Reading the interface of a minibinder against a JmjC domain

The target was a JmjC domain-containing protein from bdelloid rotifers, possibly represented here by a single domain.

Target sequence: MSVAKCFTDFHIDMGGSSVWYHLLKGKKVFWLIPPTESHLRLYEEWILSGRQNECFFADLCSSNDCQMIILEPGWTFFLPSGWIHGVYTMEDSLVFGGNFLHSFKIPMQIQVWTIERKVRVPDRFRYPYFIESMWYVIQRYVHCLTGITHIADDW

Starting minibinder, 66 residues: MFNEENALDDPETRELALKHNRLFLILFAKGSNSKDDLIESASEDFIVLDVKQIADGVFLFKLKKK

Here is the predicted structure of the unmutated complex.
């Protein structure tokens, strides 16, 4: 449940996870910035600066690079890996959703994980078992490309 | 440019999306795919209510389940 007139500042979801949001009640505004190399560099610098309370991340980007979506009851929004976003809750809201890692998003997920390490995100806010998940997916890619399953089941 | 697979091309993500009557998806024109190819693909299962280009080769789709 989200409280009205609350802003969640710009962030990338943990581990570059993809997310879906379904709004059951209320109204939410999403501000979206695509995870280009330049935007990810700006994001890292913005966090390291420690001046988030003084500088709105979208103001560091071109106005054409920030997209707004208004989510209303009954609507679902799928946000891809790595997208930088801020969320304004216009009315008391009830949302349902989930974060997930995706095998086709490995480069972006690793890039986000690396940024999180550089900016020293506490472990409790990082995607659990991220490294293990990435090795499992790499094993699956090796199997699919070679047609050989020679990696131990316990990896 | 993003090197990402579209949500509708992944069977698990497509199945999850199909559980929803009204949704926004971000889809990517990659390789030889065009905006019209993306609309055709989405139209197999959804009514396309609106499409907006939000970055080079990146489109925001407003969809309703058929």
């Amino acid at each position: 449940m989200s409280v009205a007139k609350c802003f969640t500042d710009f962030h990338i979801d943990m581990g570059g996870s993809s997310v879906w949001y379904h709004l059951l009640k209320g109204k939410k505004v999403f501000w979206l910035i695509p995870p280009t190399e330049s935007h990810l560099r700006l994001y890292e610098e913005w966090i390291l600066s420690g001046r988030q309370n003084e500088c709105f991340f979208a103001d560091l980007c071109s106005s054409n690079d920030c997209q707004m979506i208004i989510l209303e009851p009954g609507w679902t929004f799928f946000l891809p890996s790595g997208w930088i976003h801020g969320v304004y809750t216009m009315e008391d809201s009830l949302v349902f959703g989930g974060n997930f890692l995706h095998s086709f998003k490995i480069p972006m997920q690793i890039q986000v994980w690396t940024i999180e390490r550089k900016v020293r995100v506490p472990d409790r806010f990082r995607y659990p078992y991220f490294i293990e998940s990435m090795w499992y997916v790499i094993q699956r890619y090796v199997h699919c490309l070679t047609g050989i399953t020679h990696i131990a089941d316990d990896w | 440019m993003f090197n990402e697979e579209n949500a509708l091309d992944d069977p698990e993500t497509r199945e999850l999306a199909l559980k929803h009557n009204r949704l926004f998806l971000i889809l990517f024109a990659k390789g030889s795919n065009s905006k019209d190819d993306l609309i055709e693909s989405a139209s197999e299962d959804f009514i396309v209510l609106d499409v907006k280009q939000i970055a080079d080769g990146v489109f925001l789709f407003k969809l309703k389940k058929k």

The site centred on a target strand running through Trp75, Thr76, Phe77 and Phe78, with which the binder's first strand paired through backbone hydrogen bonds. Around it lay the target's Trp20, Ile69 and Trp83, and loops carrying Pro34, Pro80, His102, Phe104 and Lys105.

Nothing was measured: all structures and outcomes came from computational prediction. Each design was made from, and compared with, the best so far, called the reference. Substitutions always refer to the binder.

1. With F28K, K52R and K62R, the binder was predicted to hold the target about as tightly as the starting design. Lys28 gave up the ring contacts with the target's Pro80 and Trp83, Arg52 traded a hydrogen bond to Gln67 for one to the Met68 backbone, and Arg62 stayed against Trp75. Gains and losses may have cancelled, and the reference stood.

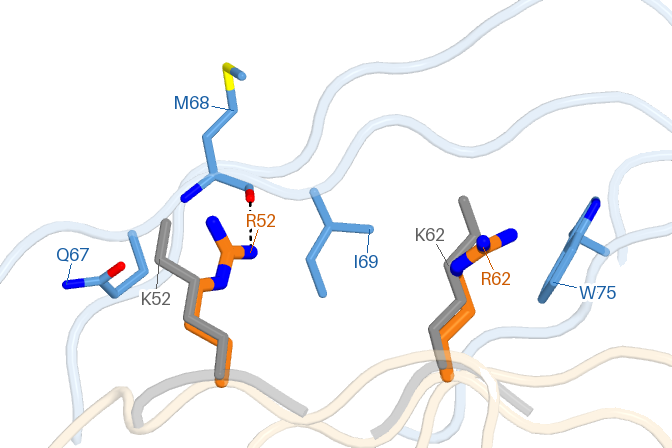
K52R and K62R, with old side chains in gray, new ones in orange, and the target's Gln67, Met68, Ile69 and Trp75 in blue. Only one of the repeated predictions is pictured each time, with dashes for its possible hydrogen bonds; the description keeps to bonds found in a majority of the models.

2. The E4D and L23V changes were neutral for predicted binding. The shorter Asp4 lost the salt bridge to the target's Lys105, while Val23, on the first strand, kept Phe78 but no longer reached Thr76. Neither lost contact seemed essential, and the starting design remained the reference.

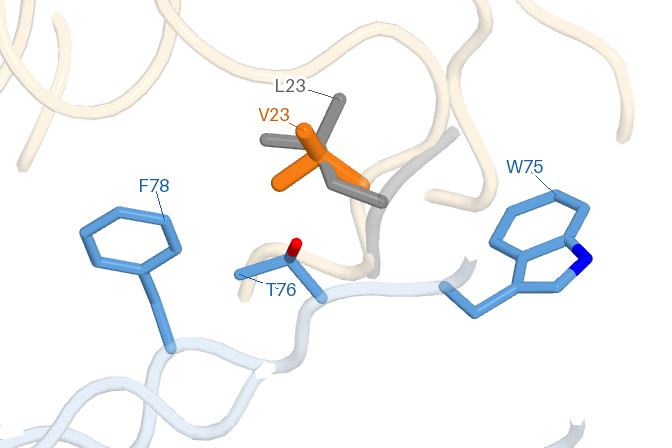
L23V beside the target's Trp75, Thr76 and Phe78.

3. L16N, L23G and K62L were expected to weaken binding greatly and were dropped. The complex could not be modelled reliably. The binder's helical Leu16 and strand residue Leu23 had both covered the target's Phe78, and Lys62 had rested on Trp75. A polar asparagine and a flexible glycine plausibly left Phe78 poorly covered, though no substitution was tested alone.

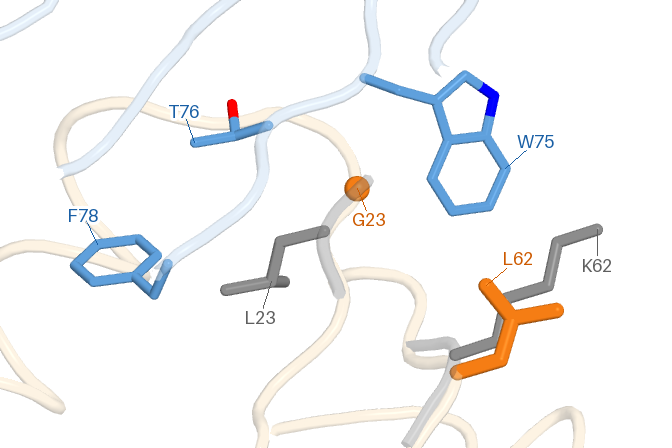
L23G and K62L laid onto the earlier pose, with the target's Trp75, Thr76 and Phe78.

4. Carrying L16V, L23V and L25Q, the binder was predicted to bind more loosely, so the reference held. All three leucines had touched the target's Phe78. The binder now sat differently, with Val16 only grazing His22, and Val23 and Gln25 making no lasting contact. Since design 2 had tolerated L23V, the other substitutions, or the combined loss of hydrophobic bulk, were likelier causes.

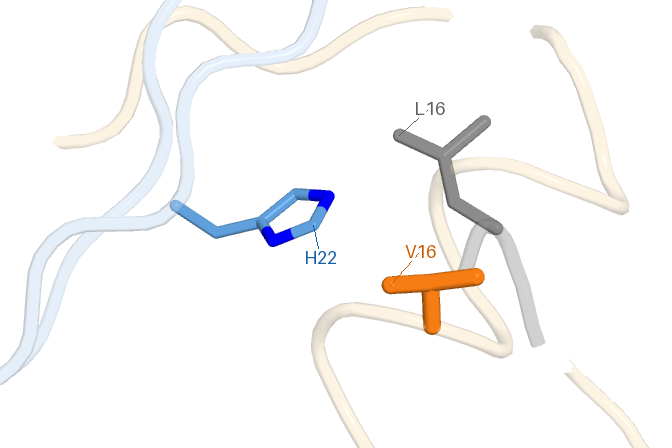
L16V near the target's His22, with the old binder laid onto the new pose.

5. The M1G and F24L changes helped predicted binding, making this design the reference. Position 1 had no stable target contact before or after. On the first strand, Leu24 kept the backbone hydrogen bonds to the target's Thr76 and Phe78 and still met Trp75 and Phe77, but left Ile69 and Leu71. The binder's Arg22 also lost hold of Gly74. A smaller side chain may have let the strands settle more comfortably, although the contacts alone did not explain the gain.

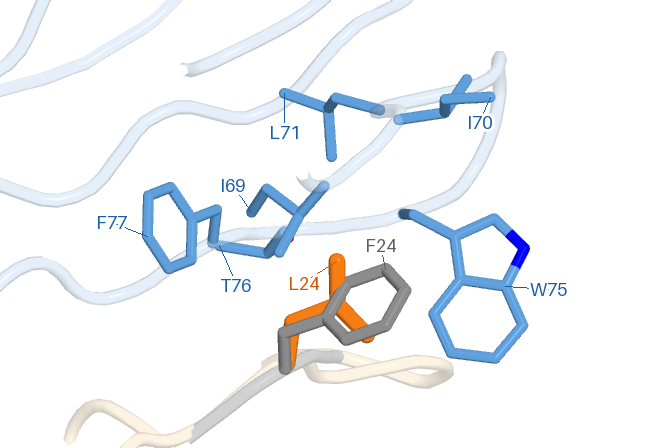
F24L among the target's Ile69, Ile70, Leu71, Trp75, Thr76 and Phe77.

6. N3P and R22K were expected to leave binding essentially as it was, and neither was retained. Position 3, in the opening loop, stayed clear of the target. Lys22 preserved arginine's positive charge, its contact with the target's Trp75 and its backbone pairing with Thr76, while also touching Gly74.

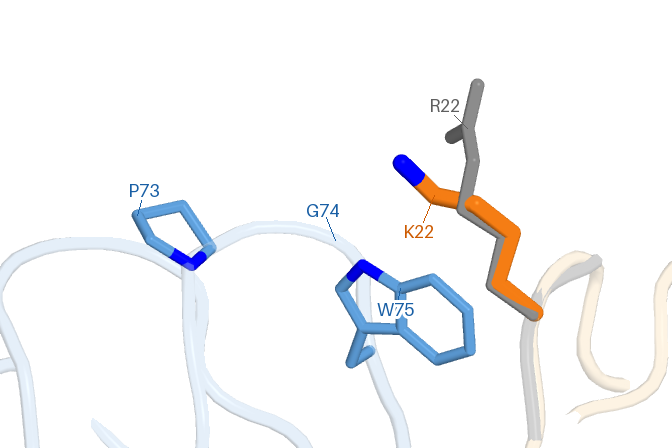
R22K beside the target's Pro73, Gly74 and Trp75.

7. With F28L, L60P and L63I, the binder was predicted to bind far more loosely, and the design was discarded. The binding arrangement changed: residue 28 moved from the target's Pro80 and Trp83 to Phe100 and His102, residue 60 moved from Ile69 to Trp75 and Phe77, and Ile63 paired with the Gly74 backbone. Proline lacks the amide hydrogen needed for sheet bonding, so Pro60 may have distorted the binder's third strand.

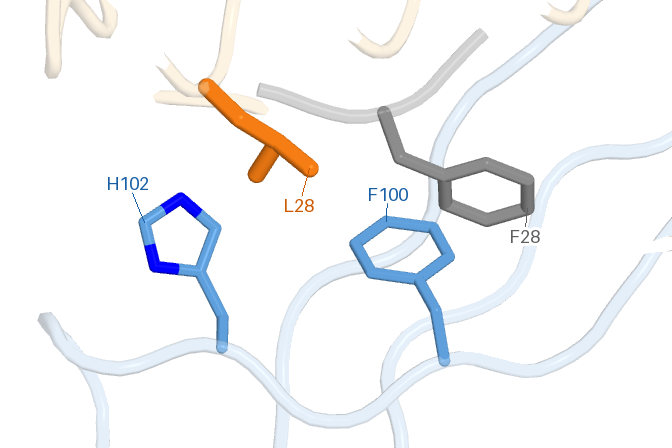
F28L near the target's Phe100 and His102, with the old binder laid onto the new pose.

8. The R22K, F28Y and F61L changes improved predicted binding, and all were carried into a new reference. Lys22 again added contact with the target's Gly74, and position 61 remained off the interface. Where Phe28 had leaned on Pro80 and Trp83, Tyr28 formed a hydrogen bond to Trp83. Tyrosine's hydroxyl offered a plausible explanation, especially as R22K had brought no gain in design 6, but F61L could also have contributed.

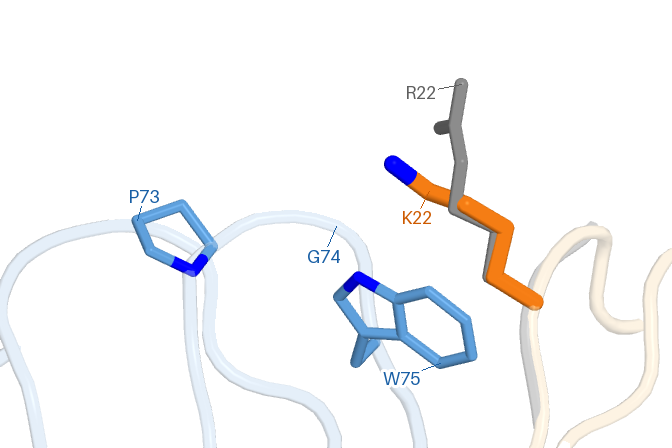
R22K with the target's Pro73, Gly74 and Trp75.

9. H20K and L60K were expected to weaken binding severely, leaving the reference in place. No trustworthy placement of the binder emerged. His20, in the loop before the first strand, had lain against the target's Trp20 and hydrogen-bonded to Thr76, whereas Leu60 had only brushed Ile69. Flexible, charged lysines may have suited neither the histidine's niche nor the binder's own packing around position 60.

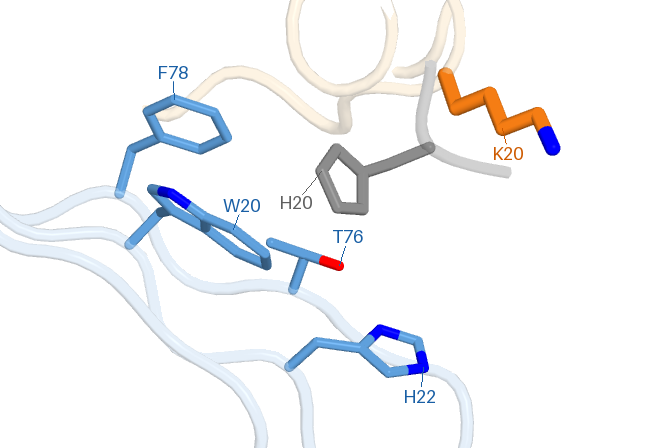
H20K laid onto the earlier pose, with the target's Trp20, His22, Thr76 and Phe78.

10. Given E4R and D10E, the binder was predicted to bind much like the reference, which was kept. Reversing the charge at position 4 removed the salt bridge to the target's Lys105. The longer Glu10 still touched His102 and Phe104 but lost the hydrogen bond to His102. These polar loop contacts appeared dispensable, though new contacts from the binder's helix to Phe100 may have compensated.

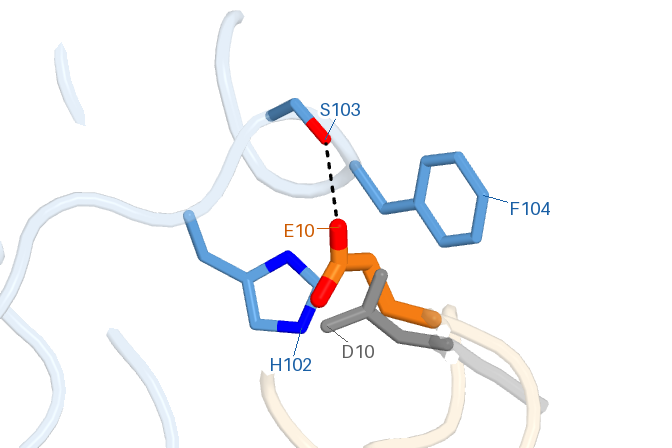
D10E beside the target's His102, Ser103 and Phe104.

11. The E12D, T13S and L23V changes made little difference to predicted binding and were not adopted. In the helix, position 12 stayed out of contact, while Ser13 exchanged threonine's contact with the target's Phe78 for a hydrogen bond to His102. Val23 again kept Phe78 and released Thr76.

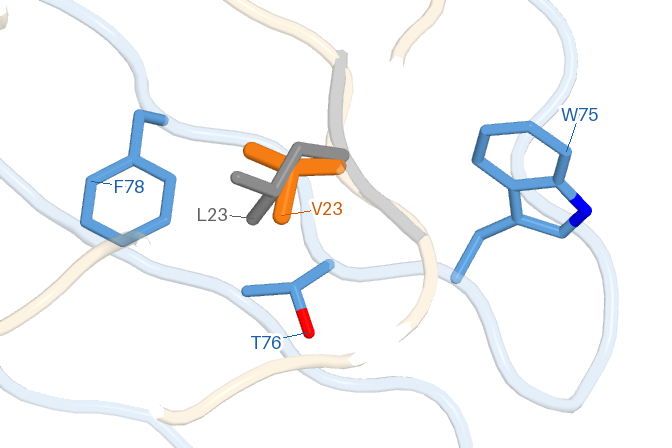
L23V with the target's Trp75, Thr76 and Phe78.

12. K22R, L23E and L24Q were expected to weaken binding sharply and were set aside. The prediction gave no dependable complex. Arg22 had been accommodated earlier, which pointed to the other two substitutions. Both leucines had met the target's central strand, including Phe77 and Phe78, and burying a carboxylate and an amide there would probably cost favorable interactions with water.

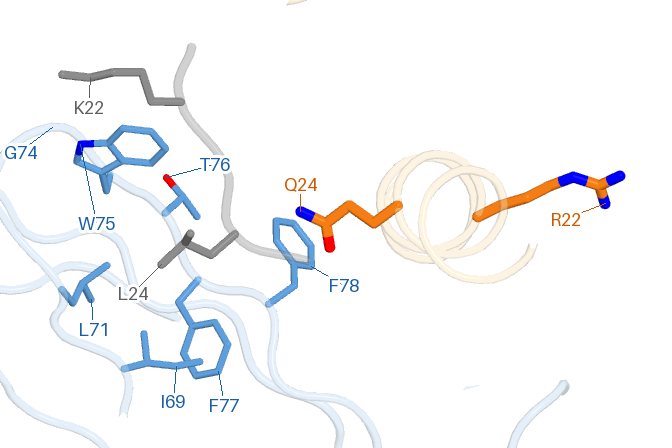
L24Q and K22R laid onto the earlier pose, with the target's Ile69, Leu71 and Gly74 through Phe78.

13. With A7M, A29E and F59Y, the binder was predicted to bind more tightly, and it became the reference. Positions 29 and 59 made no persistent target contact in either form. Unlike alanine, Met7 reached from the opening loop to the target's Phe78. The binder's Thr13 and Ala17 left that ring, Thr13 gained His102, and Leu16 exchanged Trp20 for Phe100. Methionine's long, pliable hydrophobic side chain plausibly improved the cover over Phe78, though its effect was not isolated.

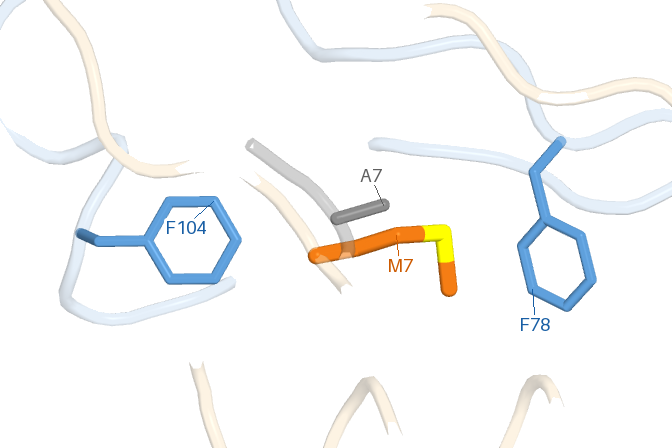
A7M near the target's Phe78 and Phe104.

14. The E5V, T13S and L23V changes were about neutral for predicted binding, so the reference stayed. Val5 kept the loop against the target's Phe104 and added a backbone hydrogen bond to Lys105. Ser13 replaced packing against His102 and Phe104 with a hydrogen bond to His102, and Val23 retained only Phe78. The added hydrogen bonds may merely have offset the lost packing.

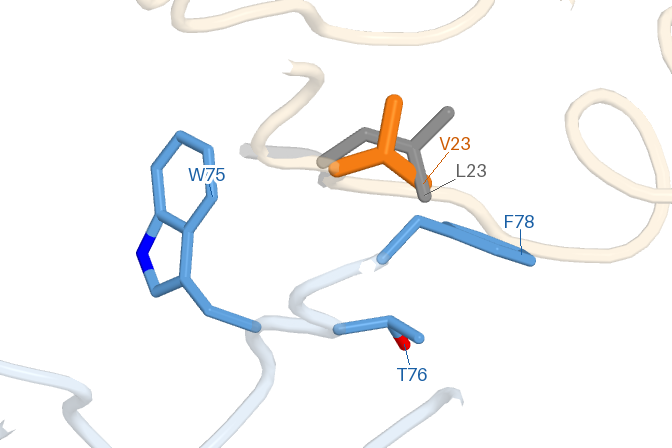
L23V next to the target's Trp75, Thr76 and Phe78.

15. D10E, L49M and L63Q were expected to weaken binding substantially and were not kept. The binder docked differently: Glu10 lost the target's Phe104, Met49 lost Trp75, and Gln63 hydrogen-bonded to Thr76. Because design 10 had tolerated D10E, suspicion fell on the leucines of the second and third strands, which had flanked Trp75 and may also have supported the binder's fold.

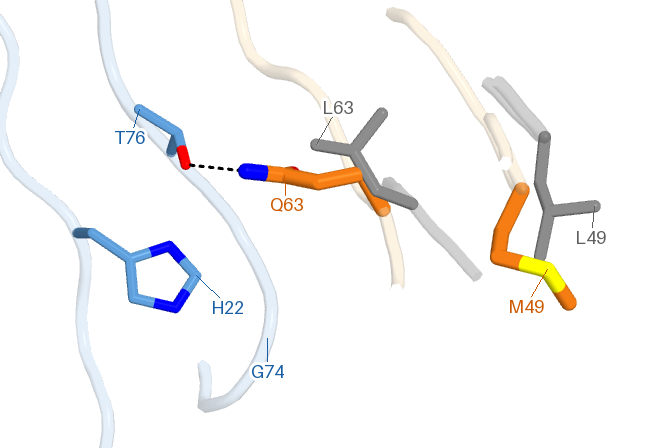
L63Q and L49M, with the target's His22, Gly74 and Thr76 and the old binder laid onto the new pose.

16. Bearing F2Y, T13S and L23V, the binder was predicted to bind about as well as the reference, which remained unchanged. Near the amino terminus, Tyr2 kept an aromatic ring against the target's Pro34 and Thr36 but lost Pro35. Ser13 again hydrogen-bonded to His102, and Val23 stayed on Phe78.

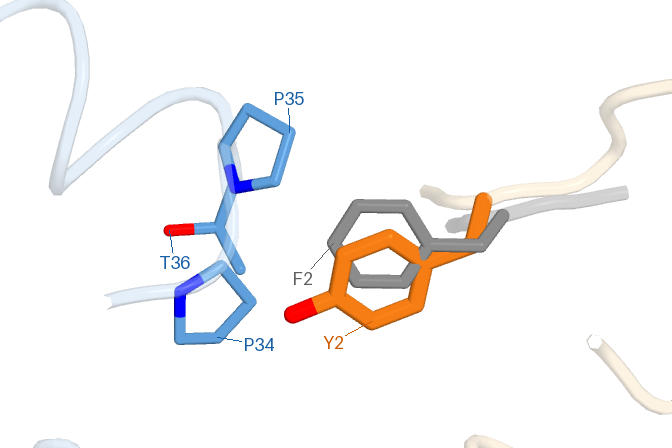
F2Y beside the target's Pro34, Pro35 and Thr36.

17. The E5I, T13L and K22I changes hurt predicted binding badly and were discarded. Ile5 made the same contacts as Val5 had. The bulkier Leu13 met the target's Phe100 and His102 instead of His102 and Phe104, while the binder's Leu16 lost Phe100. Ile22 kept Trp75 and the backbone pairing but lost Gly74. Crowding at position 13 or loss of charge at 22 may have mattered, but these modest contact shifts did not account for so large a drop.

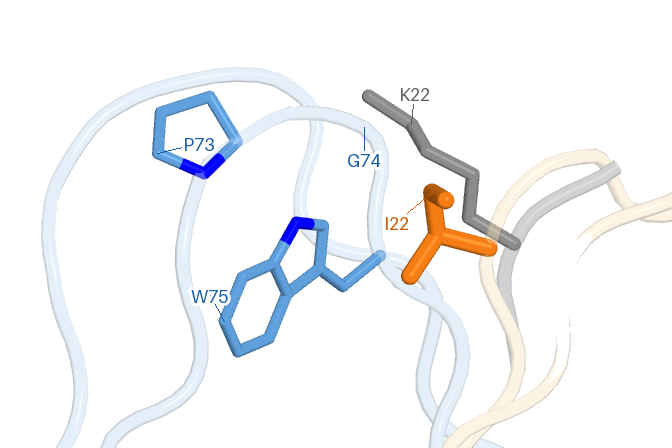
K22I beside the target's Pro73, Gly74 and Trp75.

Design 13 was the best overall, with a confidently modelled interface and far better predicted binding than the start. It combined M1G, A7M, R22K, F24L, F28Y, A29E, F59Y and F61L.

Final sequence: GFNEENMLDDPETRELALKHNKLLLILYEKGSNSKDDLIESASEDFIVLDVKQIADGVYLLKLKKK

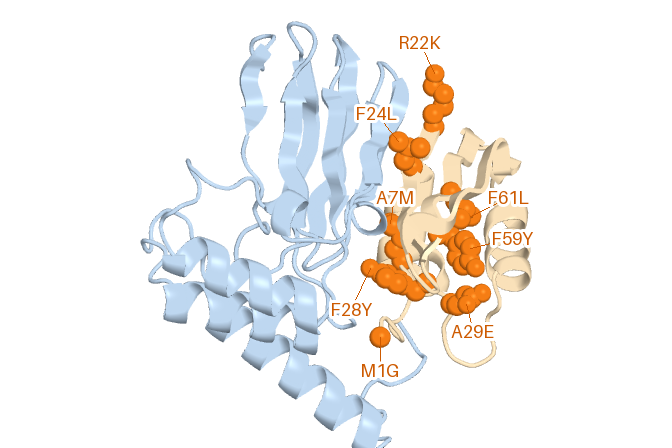
The final complex, with the target pale blue, the binder pale orange, and side chains that differ from the start as orange spheres.

The predictions favored a binder strand spanning positions 22 to 28, with its backbone paired to the target's Thr76 and Phe78. Suitable side chains were lysine or arginine at 22, leucine or valine at 23, leucine at 24, and tyrosine at 28 to hydrogen-bond with Trp83. They also favored hydrophobic cover over the target's Phe78 from the binder's Met7, Leu16, Leu23 and Leu25, with His20 against Trp20 and Thr76, and a small threonine or serine at 13 facing His102. Binder positions 2, 4 and 5 were more forgiving.

Since substitutions always came in groups, the cautions remained inferences. The predictions argued against polar residues or glycine in the hydrophobic patch over the central strand, lysine at 20, proline or lysine at 60, replacing the leucines at 49 and 63 together, and combining large hydrophobic residues at 13 and 22.